Editing a minibinder against a Microcystis von Willebrand factor type A domain

The target was a von Willebrand factor type A protein from Microcystis, possibly a single domain of it. Its site combined a largely hydrophobic surface between helices and strands, an exposed strand edge with flanking loops, and a neighbouring helical patch.

Target sequence: MPIGVAEFVENQENRCPVVLLLDTSGSMEGEPIKALNDGIKTFQEDVMRDMQATLSVETAIVTFGNGGVKTVQDFVGIHQFTPPTLTAGDLTTMGKAIELALDLIEDRKAIYRNNGIQYYRPWIFLSRWVELNIK

Starting minibinder, 63 residues: ESLLQRDFRILARLIKESIARGDLVKDDNEPTPIQLPNKDYPNLIYRDKDDGKIKIKPPKPPQ

Folding the sequences together gives this model.
Amino acid sequence: MPIGVAEFVENQENRCPVVLLLDTSGSMEGEPIKALNDGIKTFQEDVMRDMQATLSVETAIVTFGNGGVKTVQDFVGIHQFTPPTLTAGDLTTMGKAIELALDLIEDRKAIYRNNGIQYYRPWIFLSRWVELNIK
Amino acid sequence: ESLLQRDFRILARLIKESIARGDLVKDDNEPTPIQLPNKDYPNLIYRDKDDGKIKIKPPKPPQ
């Protein structure tokens, strides 16, 4: 059995994909990046207080800033999620990060469909909003 | 707690409420909720079919 199929055999609950789209630009250095790292842990803890959410929520992490736009963590169940310790760097592109997040969601939806798994409405959390040409 | 931790708590609550309501996706083309800082409800994000650009709509309150 393929590795991806095993995760759905062992847990057939409906999935809820969540992308954390996190700003790691240089302005986050110091207390802001520490608060972000603490917030990620808070998110995991709060979700895991609800059993249905624990079985359903899958979290991916995309950062923009330090090292450009990158996927720090692909979708994993919240119970297997190990909050990363992120470090700050220069901001590059928020728009490309949003596109990557949407692409990840579409790819995960396809995996759910191919495995006969229903899913709740996916979510993106954007940790910092800068008024840009996105209107 | 920090403002950012509060934003993460709001996100966790909205997701748990969405799951409790049974907000299963019936049409793969539905816009995606995007939760922004210091907001009580998510905006909706989608790719506009006419120009291919990503658009964000105002928040959609829960039903």

All structures and binding outcomes were computed, not measured.

In the starting model, the binder's first helix laid F8, L11, L14 and I15 against a surface built around target F43, W123 and F125. The following loop ran along target Y119 to R121, and the binder's first strand made backbone hydrogen bonds with target I124 and L126. Each candidate was made from, and compared with, the best design so far, called the template.

The first candidate, L24I, was predicted to bind about as well as the starting design. In the loop after the binder's helix, leucine had rested against target N14, Q118, Y119 and Y120. Isoleucine kept all but Y119, while binder S18 gained contact with target W123. The edit was not kept.

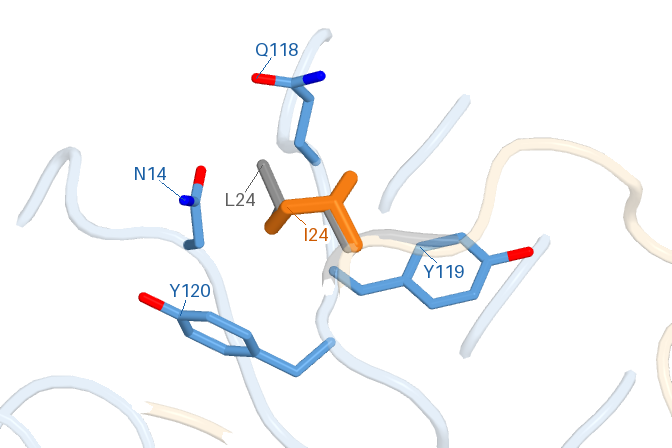
L24I beside target N14, Q118, Y119 and Y120, with the old side chain gray, the new one orange and target residues blue. These views use one predicted model apiece and draw its polar contacts as dashes; a bond that most other predictions lack is treated as absent in the text.

E30D left predicted binding essentially unchanged. This binder loop glutamate had no steady partner on the target, and the shorter aspartate only grazed target R121. Binder I19 lost contact with target Q52, and binder P33 with target P122, at no evident cost. The template stayed as it was.

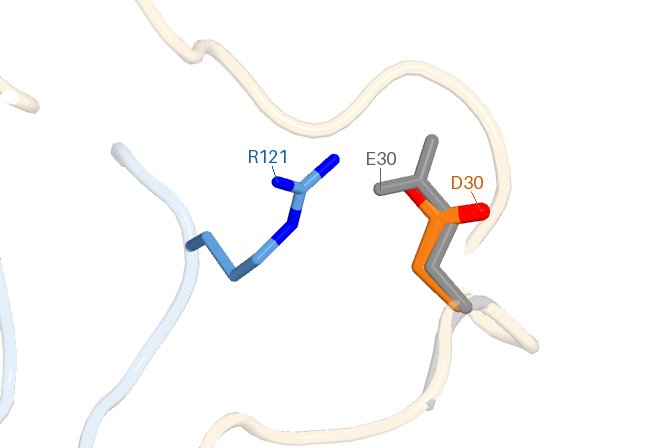
E30D shown with target R121.

L11D was predicted to bind worse and was dropped. Leucine on the binder's helix had sat against target F43 and F125. Aspartate still reached both rings, but nearby contacts rearranged, with binder F8 losing target I40 and F125 while gaining L22. The likely cost was placing a carboxylate on an aromatic surface, where little could replace its hydrogen bonds to water.

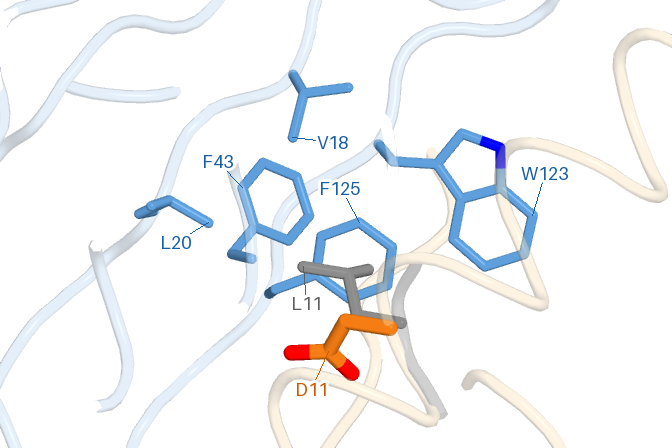
L11D among target V18, L20, F43, W123 and F125.

The R9F candidate was predicted to bind worse than the template. Arginine on the binder's helix had leaned on target T42 and formed a salt bridge with D46, although it also lay near the positive target R49. Phenylalanine merely brushed D46. Removing a possible repulsion apparently did not repay the loss of the salt bridge and packing, so arginine stayed.

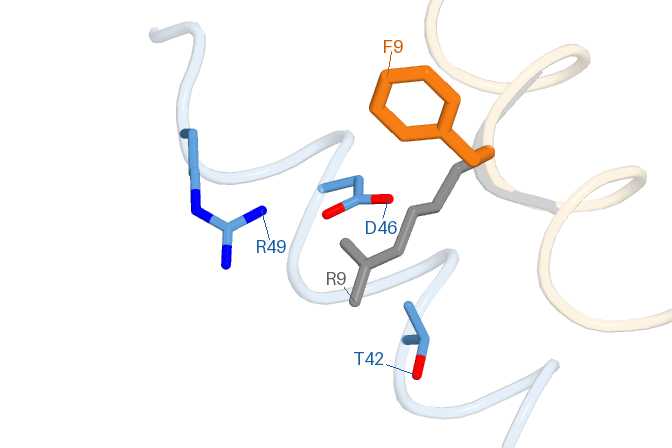
R9F with target T42, D46 and R49.

D23G made no clear difference to predicted binding and was not adopted. The binder's loop aspartate had held target R121 through a salt bridge and a backbone hydrogen bond, whereas glycine only skimmed target Y120 and R121. Elsewhere, binder S18 gained target W123 and binder P37 lost target W129. The polar links may have been worth little overall, as is common where water competes for them.

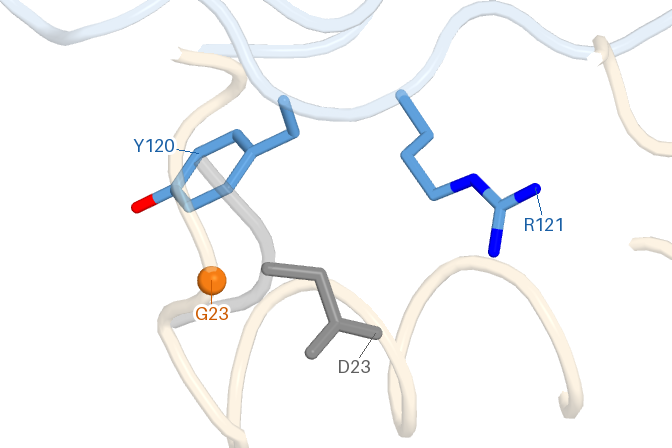
D23G beside target Y120 and R121.

With L36F, the binder was predicted to bind better. Just past its first strand, leucine had contacted target L126 and W129. Phenylalanine retained both and extended to V130, although binder P37 and I56 lost their contacts with W129. The larger, flat side chain probably covered this hydrophobic stretch more fully. This candidate became the template.

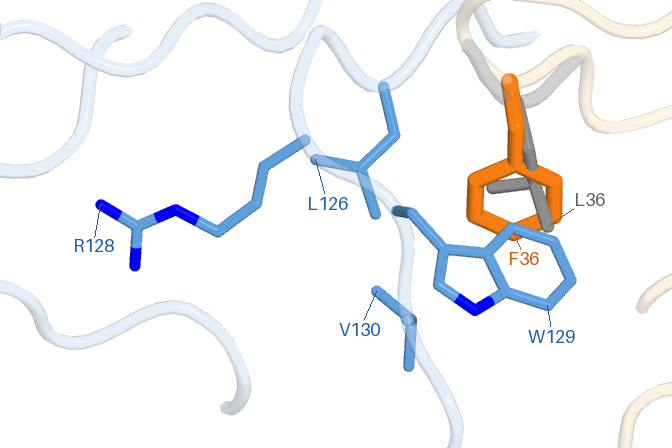
Binder edit L36F with target L126, R128, W129 and V130.

D23E was predicted to bind about the same as the new template. Glutamate preserved the charge in the binder's loop, yet lost the salt bridge, backbone hydrogen bond and packing with target R121, leaving a faint contact with Y120. Binder K16 gained target A53, and binder R21 no longer sat near the like charge of target R121, which may have compensated. As with glycine, the aspartate's links looked dispensable, but the edit was not kept.

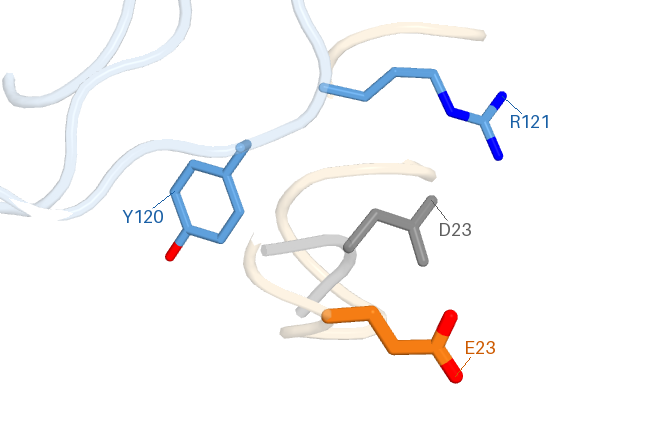
D23E beside target Y120 and R121.

I45T was predicted to bind worse and was discarded. Isoleucine on the binder's second strand had touched target L102, while the smaller, more polar threonine found no stable contact. The pose also shifted: binder T32 left target W123 and I124 and hydrogen-bonded to K109, which binder D28 released, and binder Q35 picked up target R121. This suggested that the isoleucine's hydrophobic contact helped hold the binder's strands in position.

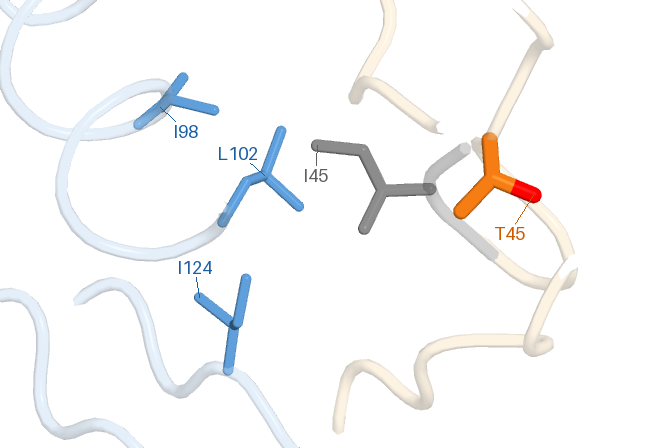
I45T with target I98, L102 and I124.

For L14I, the prediction was worse binding, so leucine was retained. Both side chains lay against target W123 from the binder's helix, and the contacts did not explain the difference. Isoleucine branches closer to the backbone and is less favorable in helices, so fit or helix stability may have suffered.

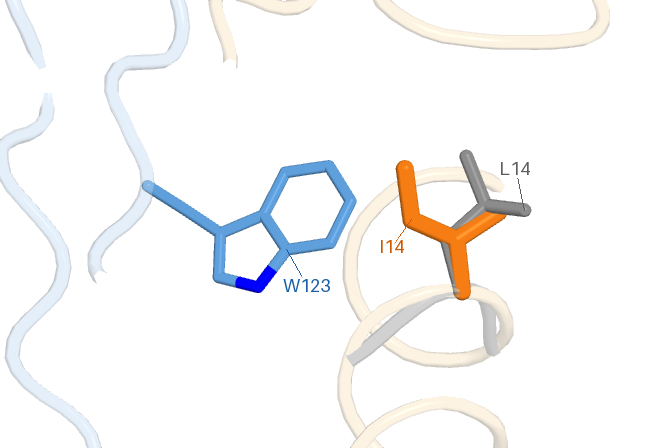
L14I next to target W123.

L24R was predicted to bind on a par with the template and was not carried forward. Arginine in the binder's loop gave up leucine's contact with target N14, stayed against Q118, Y119 and Y120, and added hydrogen bonds to Q118 and the Y119 backbone. Meanwhile, backbone hydrogen bonds from binder V25 to target Y119 and from binder D28 to target K109 disappeared. The gains and losses may have cancelled.

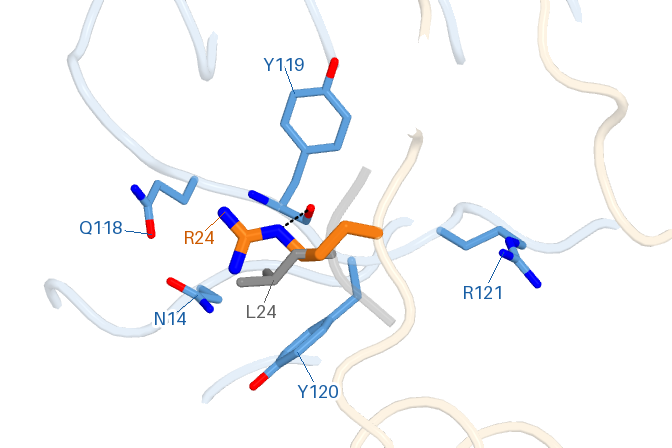
L24R with target N14 and Q118 through R121.

F8L left predicted binding about level. Phenylalanine on the binder's helix had reached target L20, L36, G39, F43 and F125. Leucine fell short of the target leucines but kept the rest, suggesting that a smaller hydrophobic group against the aromatic rings was sufficient. The template kept phenylalanine.

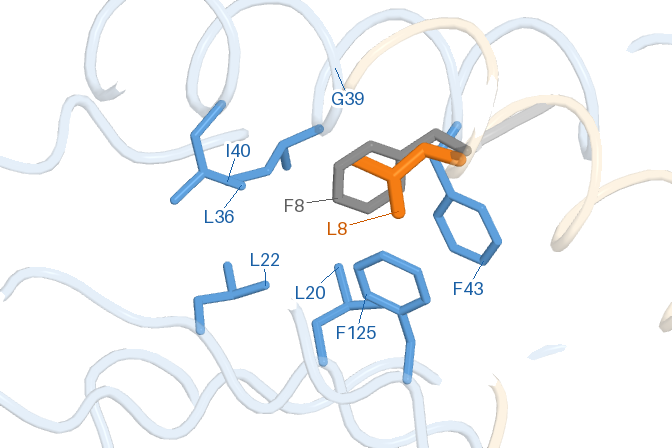
F8L among target L20, L36, G39, F43 and F125.

P33Y was predicted to bind better. Proline in the binder's first strand had lain against target R121 and W123 and made a backbone hydrogen bond with I124. Tyrosine preserved these and added a backbone hydrogen bond with target P122. Proline lacks an amide hydrogen, so replacing it plausibly allowed fuller pairing along the target's strand edge. Binder E30 also gained a salt bridge with target R121, and binder L11 and K16 reached target W123 and A53 respectively, while binder I34 lost target L126. The edit joined L36F in the template.

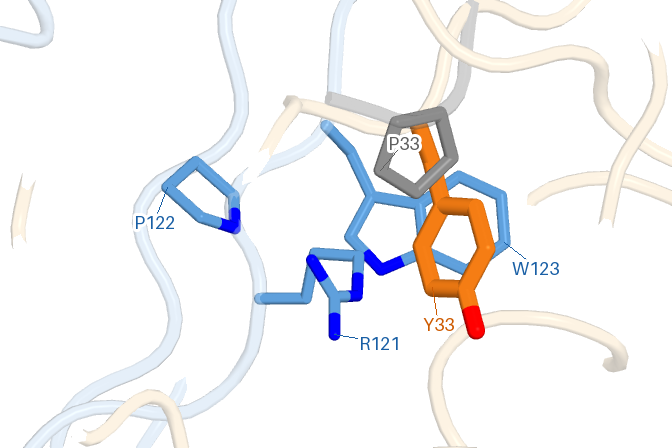
P33Y with target R121, P122 and W123.

Q5S was predicted to bind much like this updated template. Glutamine near the start of the binder's helix had contacted target D38 and hydrogen-bonded to T42. The shorter serine made only glancing contact with target G39 and T42, so the hydrogen bond seemed to contribute little. The edit was set aside.

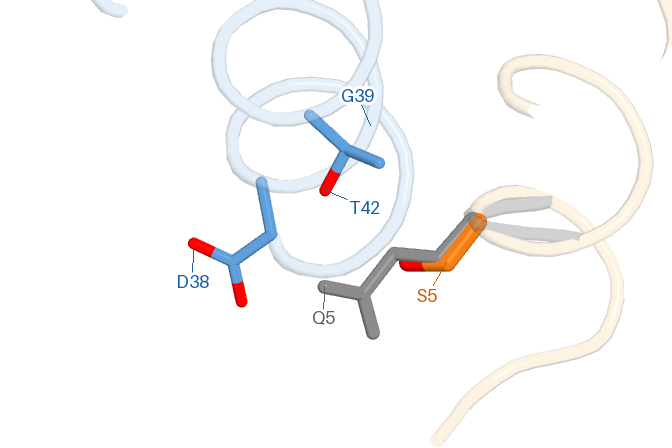
Q5S near target D38, G39 and T42.

R47M had no appreciable effect on predicted binding. Arginine on the binder's second strand had been only just within reach of target E99 and D103, and methionine made no lasting contact. The opposite charges were probably too loosely associated to matter. The template was unchanged.

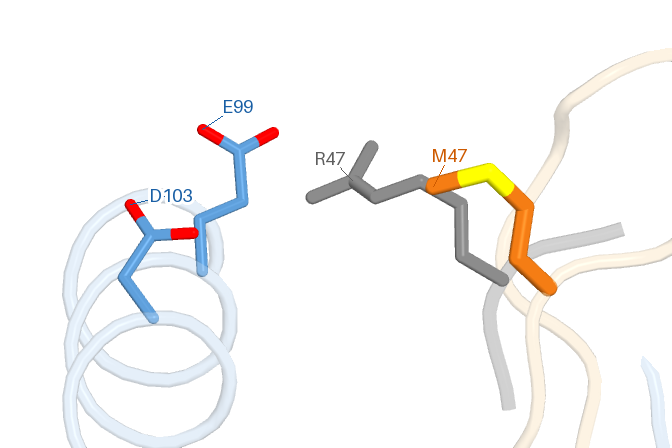
R47M with target E99 and D103.

F8L, tried now on the template containing Y33, was again predicted to bind about the same. Leucine held target G39, F43 and F125 but lost target L20, L36 and I40, while binder Q5 gained target G39. The ring's extra reach thus appeared unnecessary in both backgrounds, though leucine offered no advantage and was not adopted.

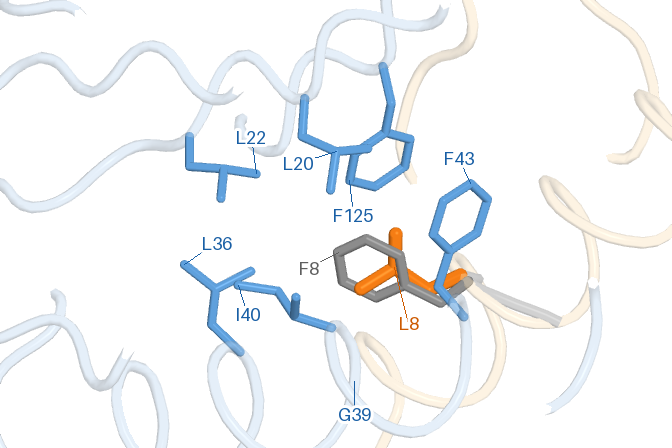
F8L among target L20, L36, G39, I40, F43 and F125.

The Y33H candidate was predicted to bind about as well as the template. Histidine in the binder's strand reproduced tyrosine's contacts with target R121 and W123 and its backbone hydrogen bonds with P122 and I124, and binder F36 regained target W129. This fitted the idea that the advantage over proline came from the backbone, although both replacements were aromatic and a role for the ring could not be excluded. Tyrosine stayed.

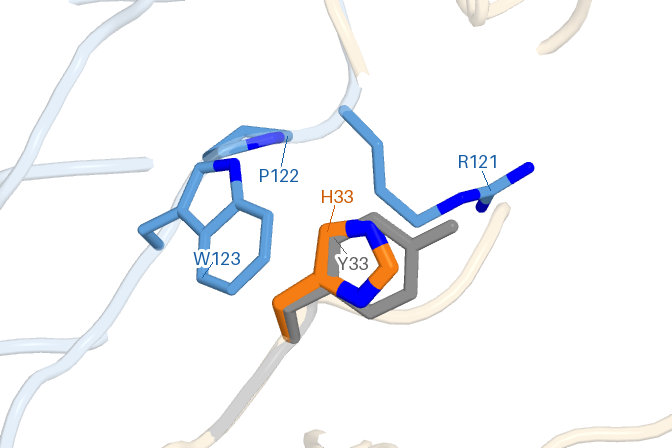
Y33H with target R121, P122 and W123.

P37L produced no clear change in predicted binding and was not kept. In the loop after the binder's first strand, proline had met target S127, R128 and W129. Leucine traded W129 for F125, and binder I56 gained target I134. Unlike at position 33, removing proline brought no new backbone hydrogen bond, and the exchange of nonpolar contacts seemed roughly even.

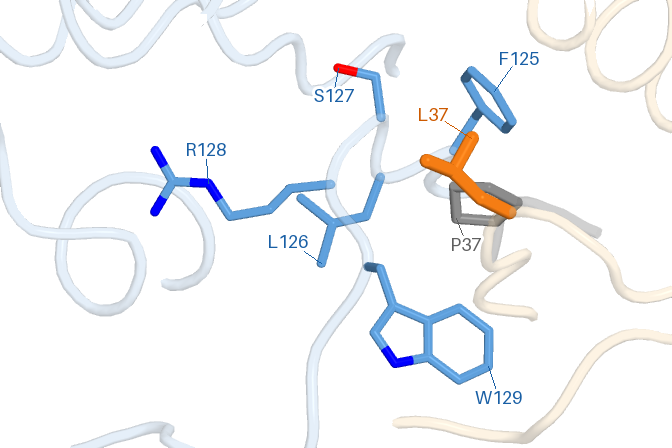
P37L along target F125 through W129.

L24M was predicted to bind similarly to the template and was not retained. Methionine in the binder's loop matched leucine's contacts with target N14, Q118, Y119 and Y120, while binder S18 and F36 gained target W123 and W129 respectively. Taken with isoleucine and arginine, it suggested that this target loop accepted varied side chains with some aliphatic length.

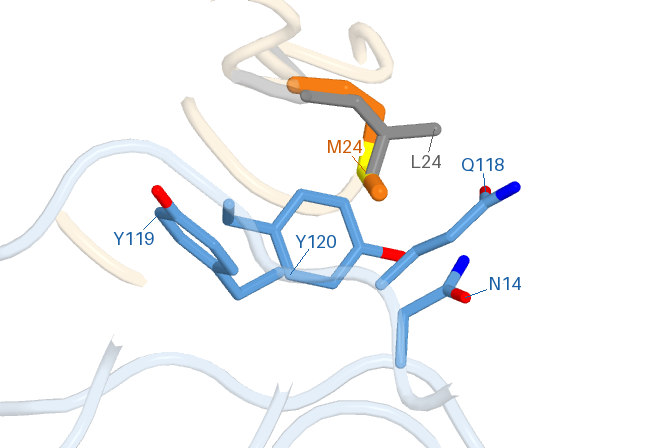
L24M beside target N14, Q118, Y119 and Y120.

The best design carried L36F/P33Y. It was predicted to bind far better than the starting design, and its interface was modelled with confidence.

Final sequence: ESLLQRDFRILARLIKESIARGDLVKDDNEPTYIQFPNKDYPNLIYRDKDDGKIKIKPPKPPQ

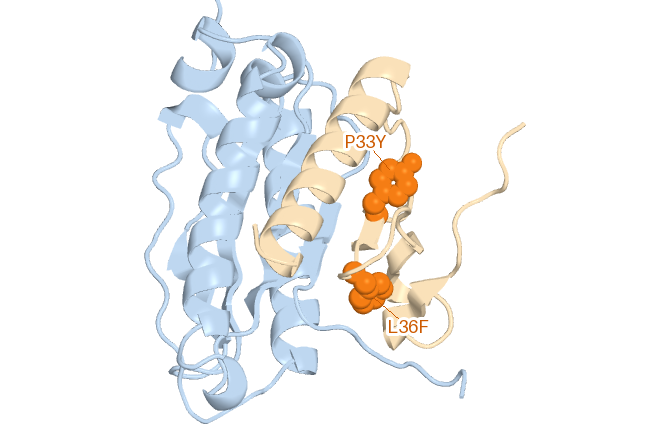
The final complex, with the target pale blue, the binder pale orange and the side chains changed by L36F/P33Y as orange spheres.

Overall, the predictions favored a binder that paired its backbone with the target edge at P122, I124 and L126 and covered the hydrophobic surfaces around it. Binder positions 33 and 35 supplied the pairing, and position 33 did better with tyrosine or histidine, both able to donate a backbone hydrogen bond, than with proline. Binder position 36 favored phenylalanine over leucine against target L126 and V130. On the binder's helix, the favored choices against target F43, W123 and F125 were phenylalanine or leucine at 8 and leucine at 11 and 14. Arginine was preferred at 9, beside target T42, although its salt bridge with D46 was absent from the final model. Binder I45 supplied a hydrophobic contact with target L102. Binder I15, I19 and I54 also lay in the interface but were never varied.

The substitutions tried at binder positions 5, 23, 24, 30, 37 and 47 made little predicted difference. What the predictions argued against was a negative charge at 11, an aromatic ring in place of arginine at 9, branching near the backbone at 14, and a small polar side chain at 45.